# Fitting an antibody to a histidine kinase surface

The surface this antibody covered was mostly strands, edged by loops, with charged side chains scattered among small and hydrophobic ones. It belongs to a histidine kinase from Coriobacteriia, possibly a single domain of that protein. Structures and changes in binding were all predicted, never measured.

Target sequence: MRITIDEQPSAQDIEITILCARTDQEVLDIVARLRMHDRKITGYANGQTLVVSVEDVLYIESIDGRTFFYTNDAVLETRLKLYEMEERLSDCDFLRISKNCIVNFRRIGALSPDLNGRMLATLENGERIVISRQYAPQVKRKIGIR

Starting antibody Fv: VH: EVQLVQSGAEVKKPGASVKVSCKASGYIITSYQNYWVRQAPGQGLEWIGEILHGDDYLNFNEKFKSRATLTVDTSTSTAYLELSSLRSEDTAVYYCARIHPENYWGQGTLVTVSS VL: DIQMTQSPSSLSASVGDRVTITCKASQNVGKLLAWFQQKPGKAPKGLIRSGDTLESGVPSRFSGSGSGTDFTLTISSLQPEDFATYYCQQLYFKELTFGQGTKVEIK

Here is the predicted structure of the unmutated complex.
């Protein structure tokens, strides 16, 4: 892959153009990473509003009707429902893995299959989460395992 | 504040069972992994197993799988390790822990197995 | 089964020394390796997660490095409170294996 930087003093913002023969999964993965890097989300902790880069989120979880997202250093609450978070991050590399959990695929360190059609995901921080039977096929397709 | 408080020391005879409790406060116990680790006198740390999302998913060290039971009582916010068919080699300090997202350990429970 | 081998099993050092402890996995564990400190009569304390990330409240003199099979814990300037036993643990496989430990003693 060749990367060229063209400095234009009149540019208003960063512009990225991907020249490719076909929009395959590799190209889509690059676009998702760029979107994650650029995007921010807002959460609440200790009575404060905090802004977090999407790339720093490990996973998002619904607990008793409340939605939380987790970084290496913090747990933050959002007013959005889990499905709204899923929609908001649909062009990023976030994947629904159960009815209550969305994971940042870029932050999965290991995947282990289970006999009952479940999978165990180990996040980069060592935290383990269960991928339910309903969602395991989508995860397998994302990583190229059938 | 997150805190893990374990039950007191136990003395058991070979062949008996022991049930160690670990009361969690400051968090929803079913939303996090609960680890169990032991340490025999003068020895290193040995992972026993973990329970995820209450009792929905269990992972064990194969050494203990046939004798260990992990449970969570959500009404009392308490995790339990039960170890059956005790032997003198099971003499150890037993720890519960929540490692993620932050590291919290119980104070340890000494279990002594002697005839 | 995955084996986690620490080196050395013990060492003697003086306050102010640079201390290096290694952990070798028998199989690739990516960056899914943690380091723990344990003082006599106390529960273990987490130091490092993900091979190189300090746990909250851990002094900056501690650092971790490595990936795959070879990992290192470094204490840049040993302090009196650092005399303890150190353990690595892999989190890649379902069974979460500890290394045998490295005891750091006063010279």
């Amino acid at each position: 892959m060749r990367i060229t930087i063209d400095e234009q003093p009149s540019a208003q913002d960063i512009e990225i153009t991907i020249l490719c023969a076909r929009t395959d999964q590799e190209v889509l993965d690059i676009v998702a990473r760029l979107r994650m890097h650029d995007r921010k989300i807002t959460g609440y902790a200790n009575g404060q509003t905090l802004v977090v880069s999407v790339e720093d989120v490990l996973y998002i979880e619904s607990i008793d009707g409340r939605t939380f997202f987790y970084t290496n250093d913090a747990v933050l609450e959002t007013r959005l429902k889990l499905y709204e978070m899923e929609e908001r991050l649909s062009d990023c590399d976030f994947l629904r893995i159960s009815k209550n959990c969305i994971v940042n695929f870029r932050r999965i360190g290991a995947l282990s299959p289970d006999l009952n059609g479940r999978m165990l995901a180990t996040l980069e921080n060592g935290e383990r989460i269960v991928i339910s039977r309903q969602y395991a096929p989508q995860v397998k397709r994302k990583i190229g395992i059938r | 504040e997150v805190q893990l408080v374990q039950s007191g020391a136990e003395v058991k005879k070979p062949g008996a069972s022991v049930k160690v409790s670990c009361k969690a406060s400051g968090y929803i116990i079913t939303s996090y992994q609960n680890y169990w680790v032991r340490q025999a006198p003068g020895q290193g740390l040995e992972w026993i197993g973990e329970i995820l999302h209450g009792d929905d998913y269990l992972n064990f060290n194969e050494k203990f799988k046939s004798r260990a039971t992990l449970t969570v009582d959500t009404s009392t916010s308490t995790a339990y390790l039960e170890l059956s068919s005790l032997r003198s080699e099971d003499t150890a300090v037993y720890y519960c822990a929540r490692i993620h997202p932050e590291n919290y350990w119980g104070q340890g429970t000494l279990v002594t197995v002697s005839s | 089964d995955i084996q986690m081998t620490q080196s050395p099993s013990s060492l003697s050092a003086s306050v102010g020394d640079r201390v290096t402890i290694t952990c070798k996995a028998s199989q690739n564990v990516g960056k899914l390796l943690a380091w723990f400190q344990q003082k006599p009569g106390k529960a273990p304390k987490g130091l490092i997660r993900s091979g190189d990330t300090l746990e909250s409240g851990v002094p900056s003199r501690f650092s971790g490095s490595g990936s795959g099979t070879d990992f290192t814990l470094t204490i840049s300037s040993l302090q009196p409170e650092d005399f303890a036993t150190y353990y690595c643990q892999q989190l890649y496989f379902k069974e979460l294996t500890f290394g045998q430990g490295t005891k750091v003693e006063i010279k």

Numbering runs sequentially along each chain. Antibody residues are labelled heavy or light, and unlabelled residues are the target's. A script chose the mutations, building each candidate on the best design so far, called the reference.

## The heavy loops and the central strand

The first candidate combined heavy L52I and G54K in CDR-H2, heavy P101K in CDR-H3 and light F93S in CDR-L3. It was predicted to bind far more tightly and became the reference.

Heavy Lys101 reached Val75 and hydrogen-bonded through its backbone to Glu127, where proline had made no lasting contact. Proline lacks an amide hydrogen, so replacing it plausibly helped, though no mutation was tested alone. Heavy Ile52 still leaned on Arg128, light Ser93 kept a backbone bond to it, and heavy Lys54 only grazed Glu61.

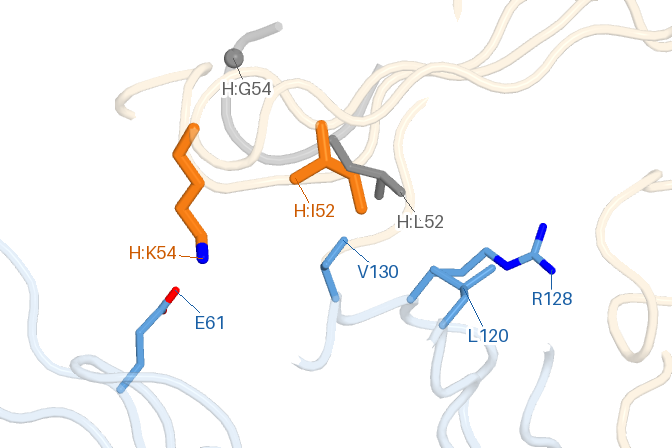
Heavy L52I and G54K near Glu61 and Arg128, with old side chains in gray, new ones in orange and target residues in blue. The close-ups each come from a single predicted structure, whose polar contacts are dashed; some don't hold up in repeat predictions, and the text doesn't count them.

## The light chain's footprint

Heavy D56Y and Y57F (CDR-H2), with light L32Y (CDR-L1) and Y92D (CDR-L3), underperformed badly in silico. No reliable complex emerged, so the cause was unclear. In the reference, heavy Tyr57 lay across Asp114, Leu120 and Val130, light Leu32 covered Gly109, Ala110, Thr122 and Glu124, and light Tyr92 rested on Ala110.

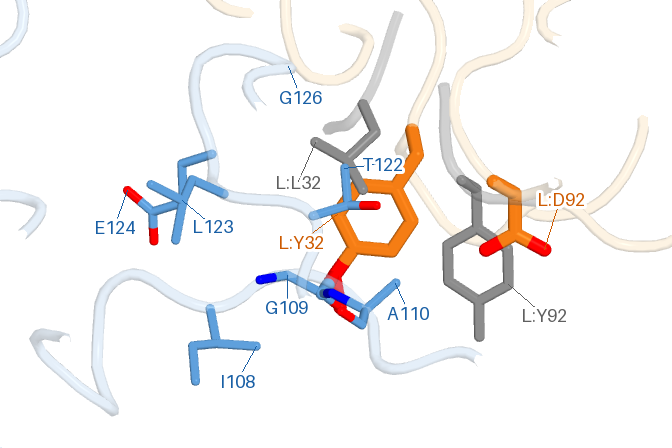
Light L32Y and Y92D beside Gly109, Ala110, Thr122 and Glu124.

With light L32S and Y92W, predicted binding was much weaker. The serine only brushed Leu123 and Glu124, while the tryptophan sat on Gly109 instead of Ala110. Serine was probably too small to cover leucine's patch.

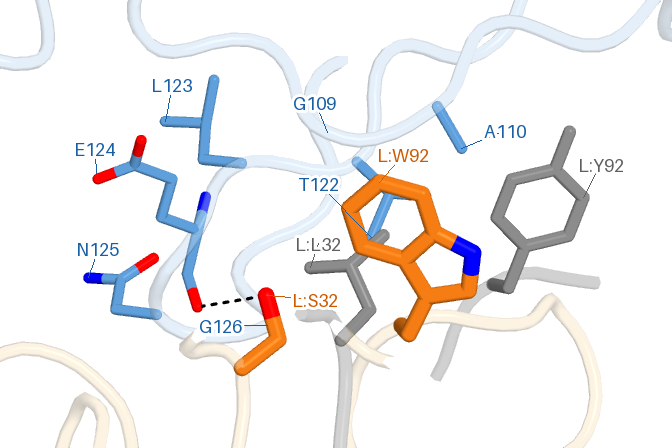
Light L32S and Y92W near Gly109, Ala110 and Glu124.

Heavy Y57F and I99F (CDR-H3), together with light L32F and the framework mutation R49P, were predicted to bind far worse. Light Arg49 had bonded to the Asn72 backbone, which a proline side chain cannot do, and heavy Ile99 had rested on Glu127. Without a dependable model of the complex, no single cause could be identified.

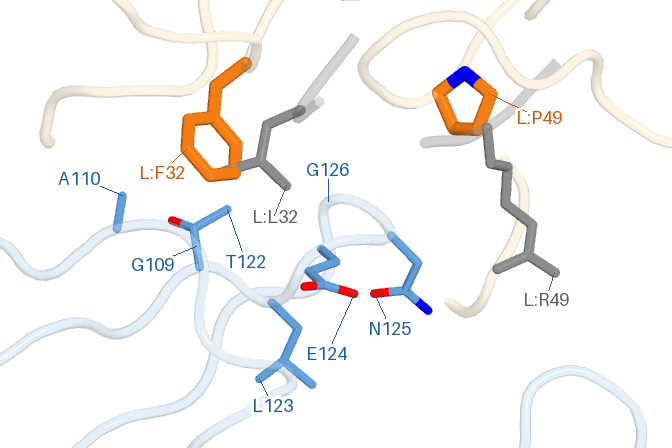
Light L32F and R49P around Gly109, Thr122 and Asn125.

The next candidate carried heavy H100S (CDR-H3), light S50G (CDR-L2), and light L91D and K94L (CDR-L3). It underperformed heavily in silico. Heavy Ser100 lost histidine's hydrogen bonds to Tyr59 and Glu127, and light Gly50 lost the bond to the Glu124 backbone. Light Leu94 kept only Ser112, giving up lysine's salt bridge to Asp114. A new backbone bond from light Asp91 to Arg128 apparently could not compensate.

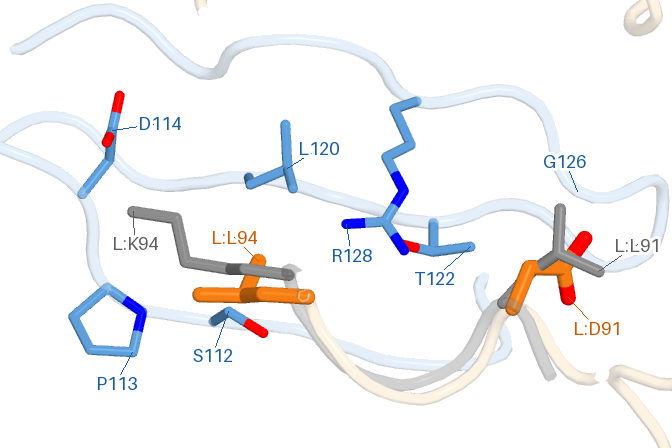
Light K94L and L91D near Ser112, Asp114 and Arg128.

## The central turn and the neighboring loop

Heavy I99V with light L91R outperformed the reference in silico, and both were carried forward. The valine touched Gly126 as well as Glu127. The arginine kept leucine's contact with Gly126 and added a backbone bond to Arg128. A closer fit around this turn may explain the gain, although the aspartate had made that same bond.

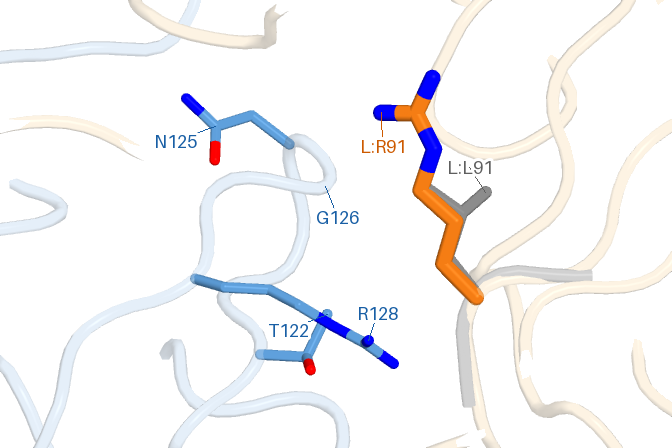
Light L91R beside Gly126 and Arg128.

Heavy Y32K (CDR-H1) and K101V were predicted to bind more tightly, giving a new reference. Heavy Tyr32 had hydrogen-bonded to Glu61, whereas lysine formed a salt bridge with that acid and bonded to Tyr59. Heavy Val101 traded Val75 for Tyr70, Asp73 and Ala74, and its backbone now held Asn125 as well as Glu127. Charge pairing, compact packing or both could have been responsible.

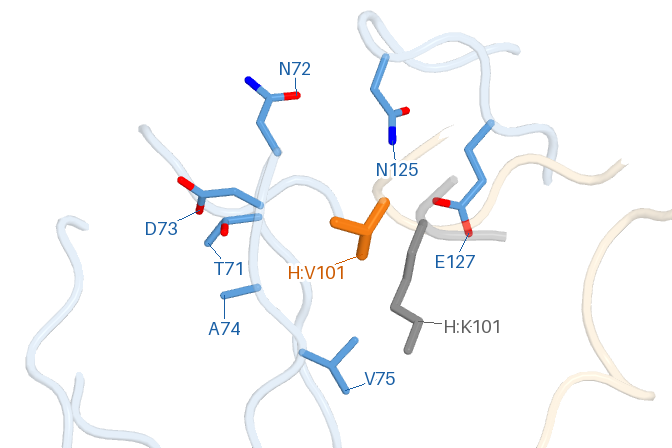
Heavy K101V among Asp73, Ala74, Asn125 and Glu127.

Heavy S31Y (CDR-H1) with V101H was predicted to bind more weakly. The tyrosine settled on Ile63, which serine had only skimmed, and bonded to Asp64. The histidine bonded to the backbone from Thr71 to Asp73, but valine's links to Tyr70, Asn125 and Glu127 disappeared. Those older contacts may have been worth more than the new ones.

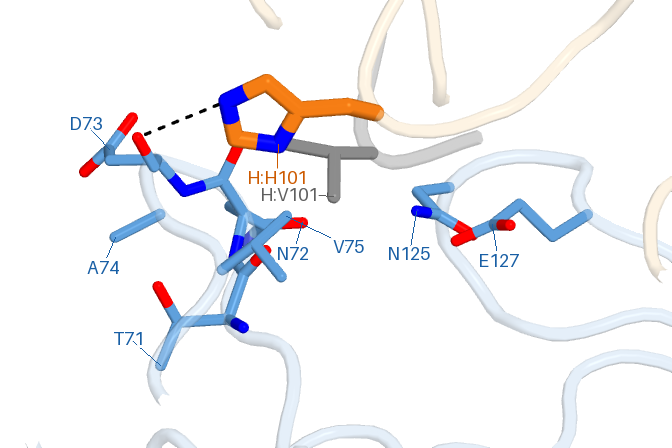
Heavy V101H near Thr71, Asn72, Asp73 and Glu127.

Pairing heavy V99Y with light L32F gave worse predicted binding. The tyrosine stayed on Gly126 and Glu127 and bonded to the Asn125 backbone, while heavy Val101 lost its own bond to Asn125. The phenylalanine missed Glu124, suggesting that a flat ring suited this patch less well than branched leucine.

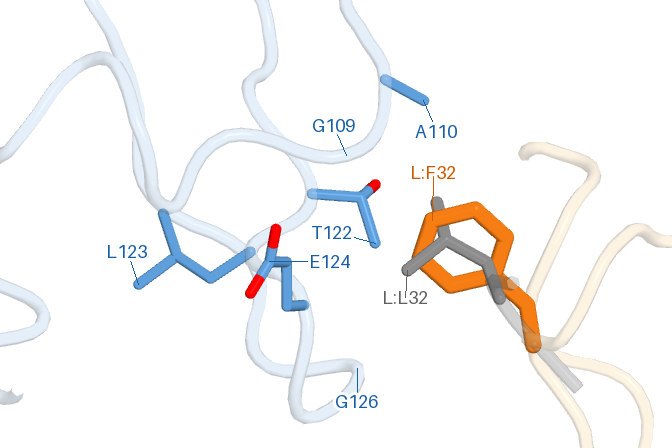
Light L32F against Gly109, Ala110 and Thr122.

## Along the strand from Gly109 to Asp114

Light L32Y and K94L together underperformed by a wide margin in silico. The tyrosine engaged only Gly109, abandoning the rest of leucine's patch. Light Leu94 touched Ser112 and Leu120 but could replace neither lysine's salt bridge to Asp114 nor its bond to the Pro113 backbone. Either loss could have been costly.

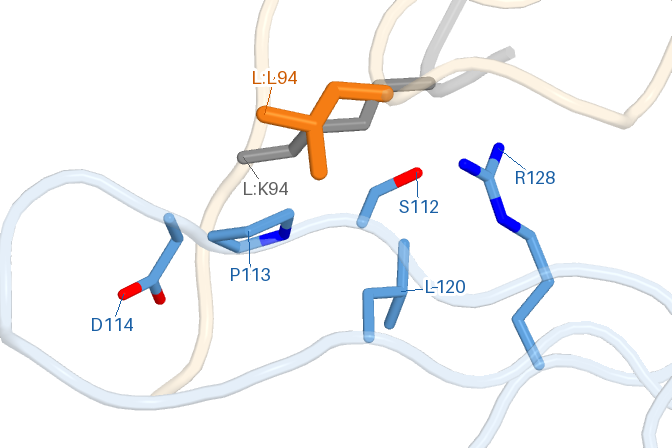
Light K94L near Ser112, Pro113, Asp114 and Leu120.

Heavy V101I with light Y92N left predicted binding about the same, and the reference stayed. Isoleucine retained Tyr70, Asp73 and the bond to Glu127, but let go of Ala74 and Asn125. Asparagine only grazed Ala110 and its neighbors, so an aromatic ring seemed dispensable at light 92.

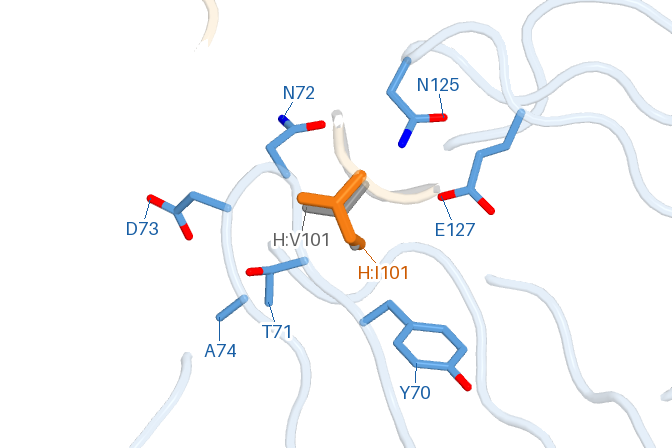
Heavy V101I beside Tyr70, Asp73 and Glu127.

A candidate with light L32F and Y92G was predicted to bind much more weakly. Phenylalanine touched only Gly109, glycine scarcely reached Ala110, and light Lys94 lost its bond to Pro113. Since asparagine had been tolerated at light 92, the likelier causes were the poorly seated ring or glycine's flexibility.

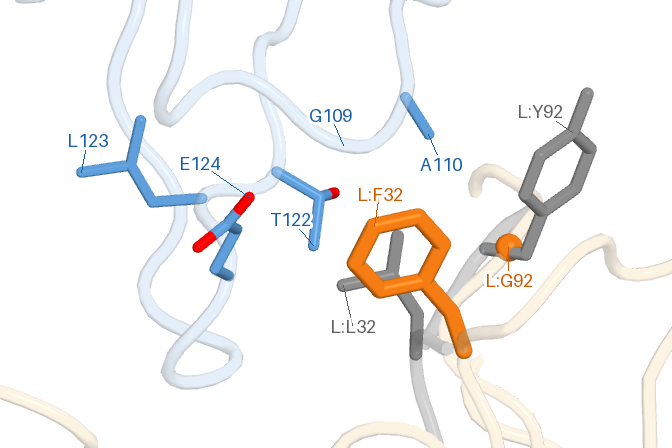
Light L32F and Y92G around Gly109, Ala110 and Thr122.

## Around Arg118, Glu124 and Arg128

Heavy D56K and light S50A made no appreciable difference in silico and were not kept. Lysine, like aspartate, stayed at the fringe of Arg118, which may be why reversing the charge mattered little. Alanine gave up serine's bond to the Glu124 backbone, suggesting that this bond was expendable.

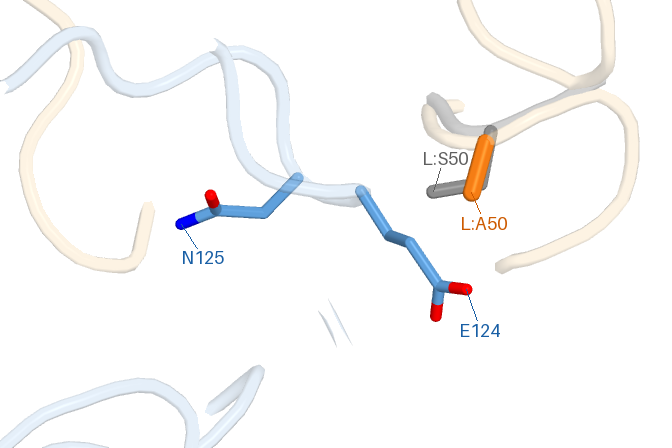
Light S50A near Glu124 and Asn125.

Heavy K32H, E50K (CDR-H2) and Y57W, plus light R49V, were predicted to bind far worse. The mutations removed the charges that had paired with Glu61 and Arg128, enlarged the ring over Leu120 and shortened the side chain reaching Asn72. Heavy Lys50 might have repelled Arg128, but the complex was too uncertain to tell.

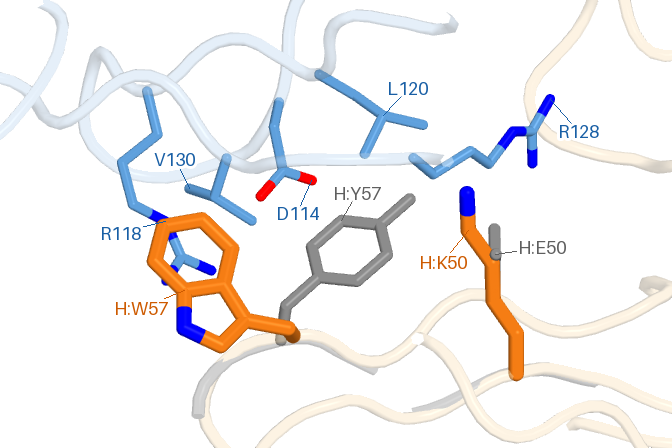
Heavy Y57W and E50K, laid onto the earlier design's pose, near Asp114, Leu120 and Arg128.

Heavy E50I and D55S, both in CDR-H2, underperformed in silico. Serine preserved aspartate's backbone bond to Arg118 and its contact with Val130. Isoleucine hardly met Arg128, making the loss of glutamate's salt bridge the more likely explanation.

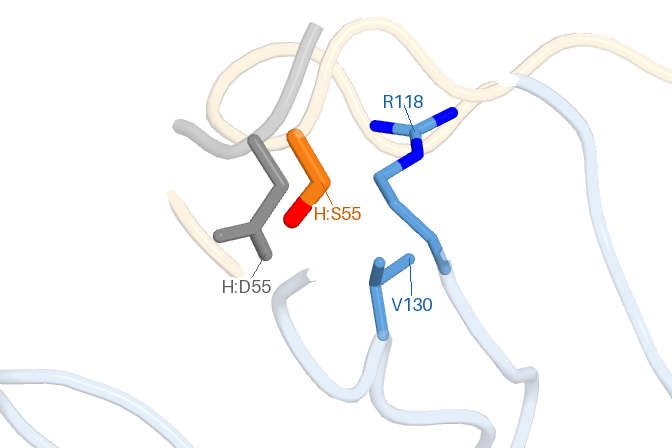
Heavy D55S beside Arg118 and Val130.

Heavy D55S and V99G, combined with light R91F and L96P (CDR-L3), were predicted to bind more weakly. The serine again kept its contacts, and proline rested on Arg128 as leucine had. Phenylalanine spread over Glu124 to Gly126 but lacked arginine's hydrogen bonds. Glycine lost valine's hold on Gly126 and Glu127, and heavy His100 also lost its bond to Glu127, so CDR-H3 may have loosened.

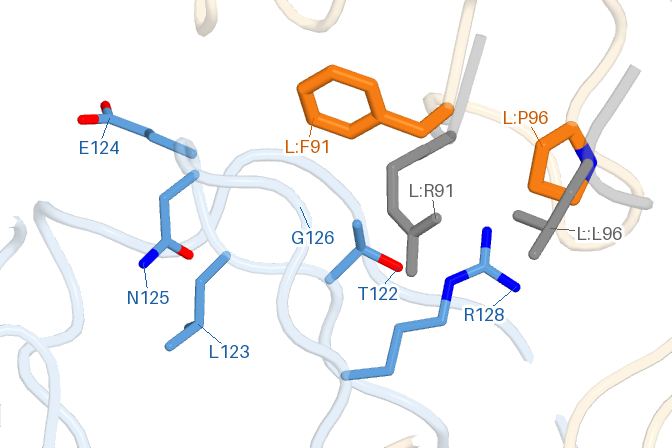
Light R91F and L96P near Glu124, Gly126 and Arg128.

With heavy E50N and Y57V, the antibody was predicted to bind far worse. Neutral asparagine could not form the salt bridge to Arg128, and valine fell short of the surface that tyrosine had covered across Asp114, Leu120 and Val130. Both losses probably contributed.

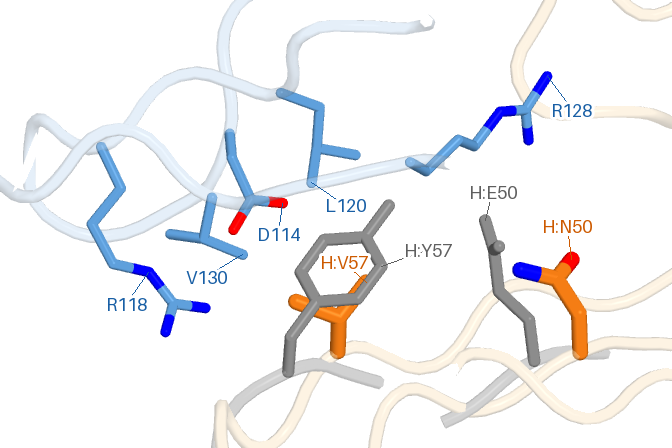
Heavy Y57V and E50N near Asp114, Leu120, Arg128 and Val130.

## What this surface asks of a binder

The best design was the reference established by heavy Y32K and K101V. It differed from the start by heavy Y32K, L52I, G54K, I99V and P101V, and light L91R and F93S. Its interface was modelled with confidence, and it was predicted to bind far better than the starting antibody.

Final antibody Fv: VH: EVQLVQSGAEVKKPGASVKVSCKASGYIITSKQNYWVRQAPGQGLEWIGEIIHKDDYLNFNEKFKSRATLTVDTSTSTAYLELSSLRSEDTAVYYCARVHVENYWGQGTLVTVSS VL: DIQMTQSPSSLSASVGDRVTITCKASQNVGKLLAWFQQKPGKAPKGLIRSGDTLESGVPSRFSGSGSGTDFTLTISSLQPEDFATYYCQQRYSKELTFGQGTKVEIK

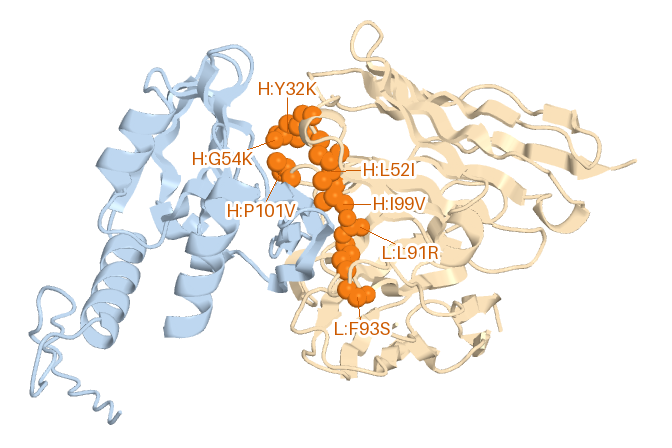
The final complex, with the target in pale blue, the antibody in pale orange and side chains that differ from the start as orange spheres.

The predictions favored complementary charges: heavy Glu50 against Arg128, heavy Lys32 against Glu61 and light Lys94 against Asp114. Around the turn from Asn125 to Glu127, they favored valine at heavy 99, a hydrogen-bonding histidine at heavy 100, and valine or isoleucine at heavy 101 with its backbone free to bond. Light Arg91 fitted beside Gly126 despite the nearby positive charge of Arg128.

They also favored leucine at light 32, over Gly109, Ala110 and Thr122, and tyrosine at heavy 57, over Leu120 and Val130. Every candidate that changed either one underperformed in silico, though always with other mutations present. Heavy 56, light 50 and light 92 tolerated some substitutions.

The changes to avoid, by these predictions, were breaking the salt bridges, putting rings at light 32 or heavy 99, and stripping contacting side chains down to glycine.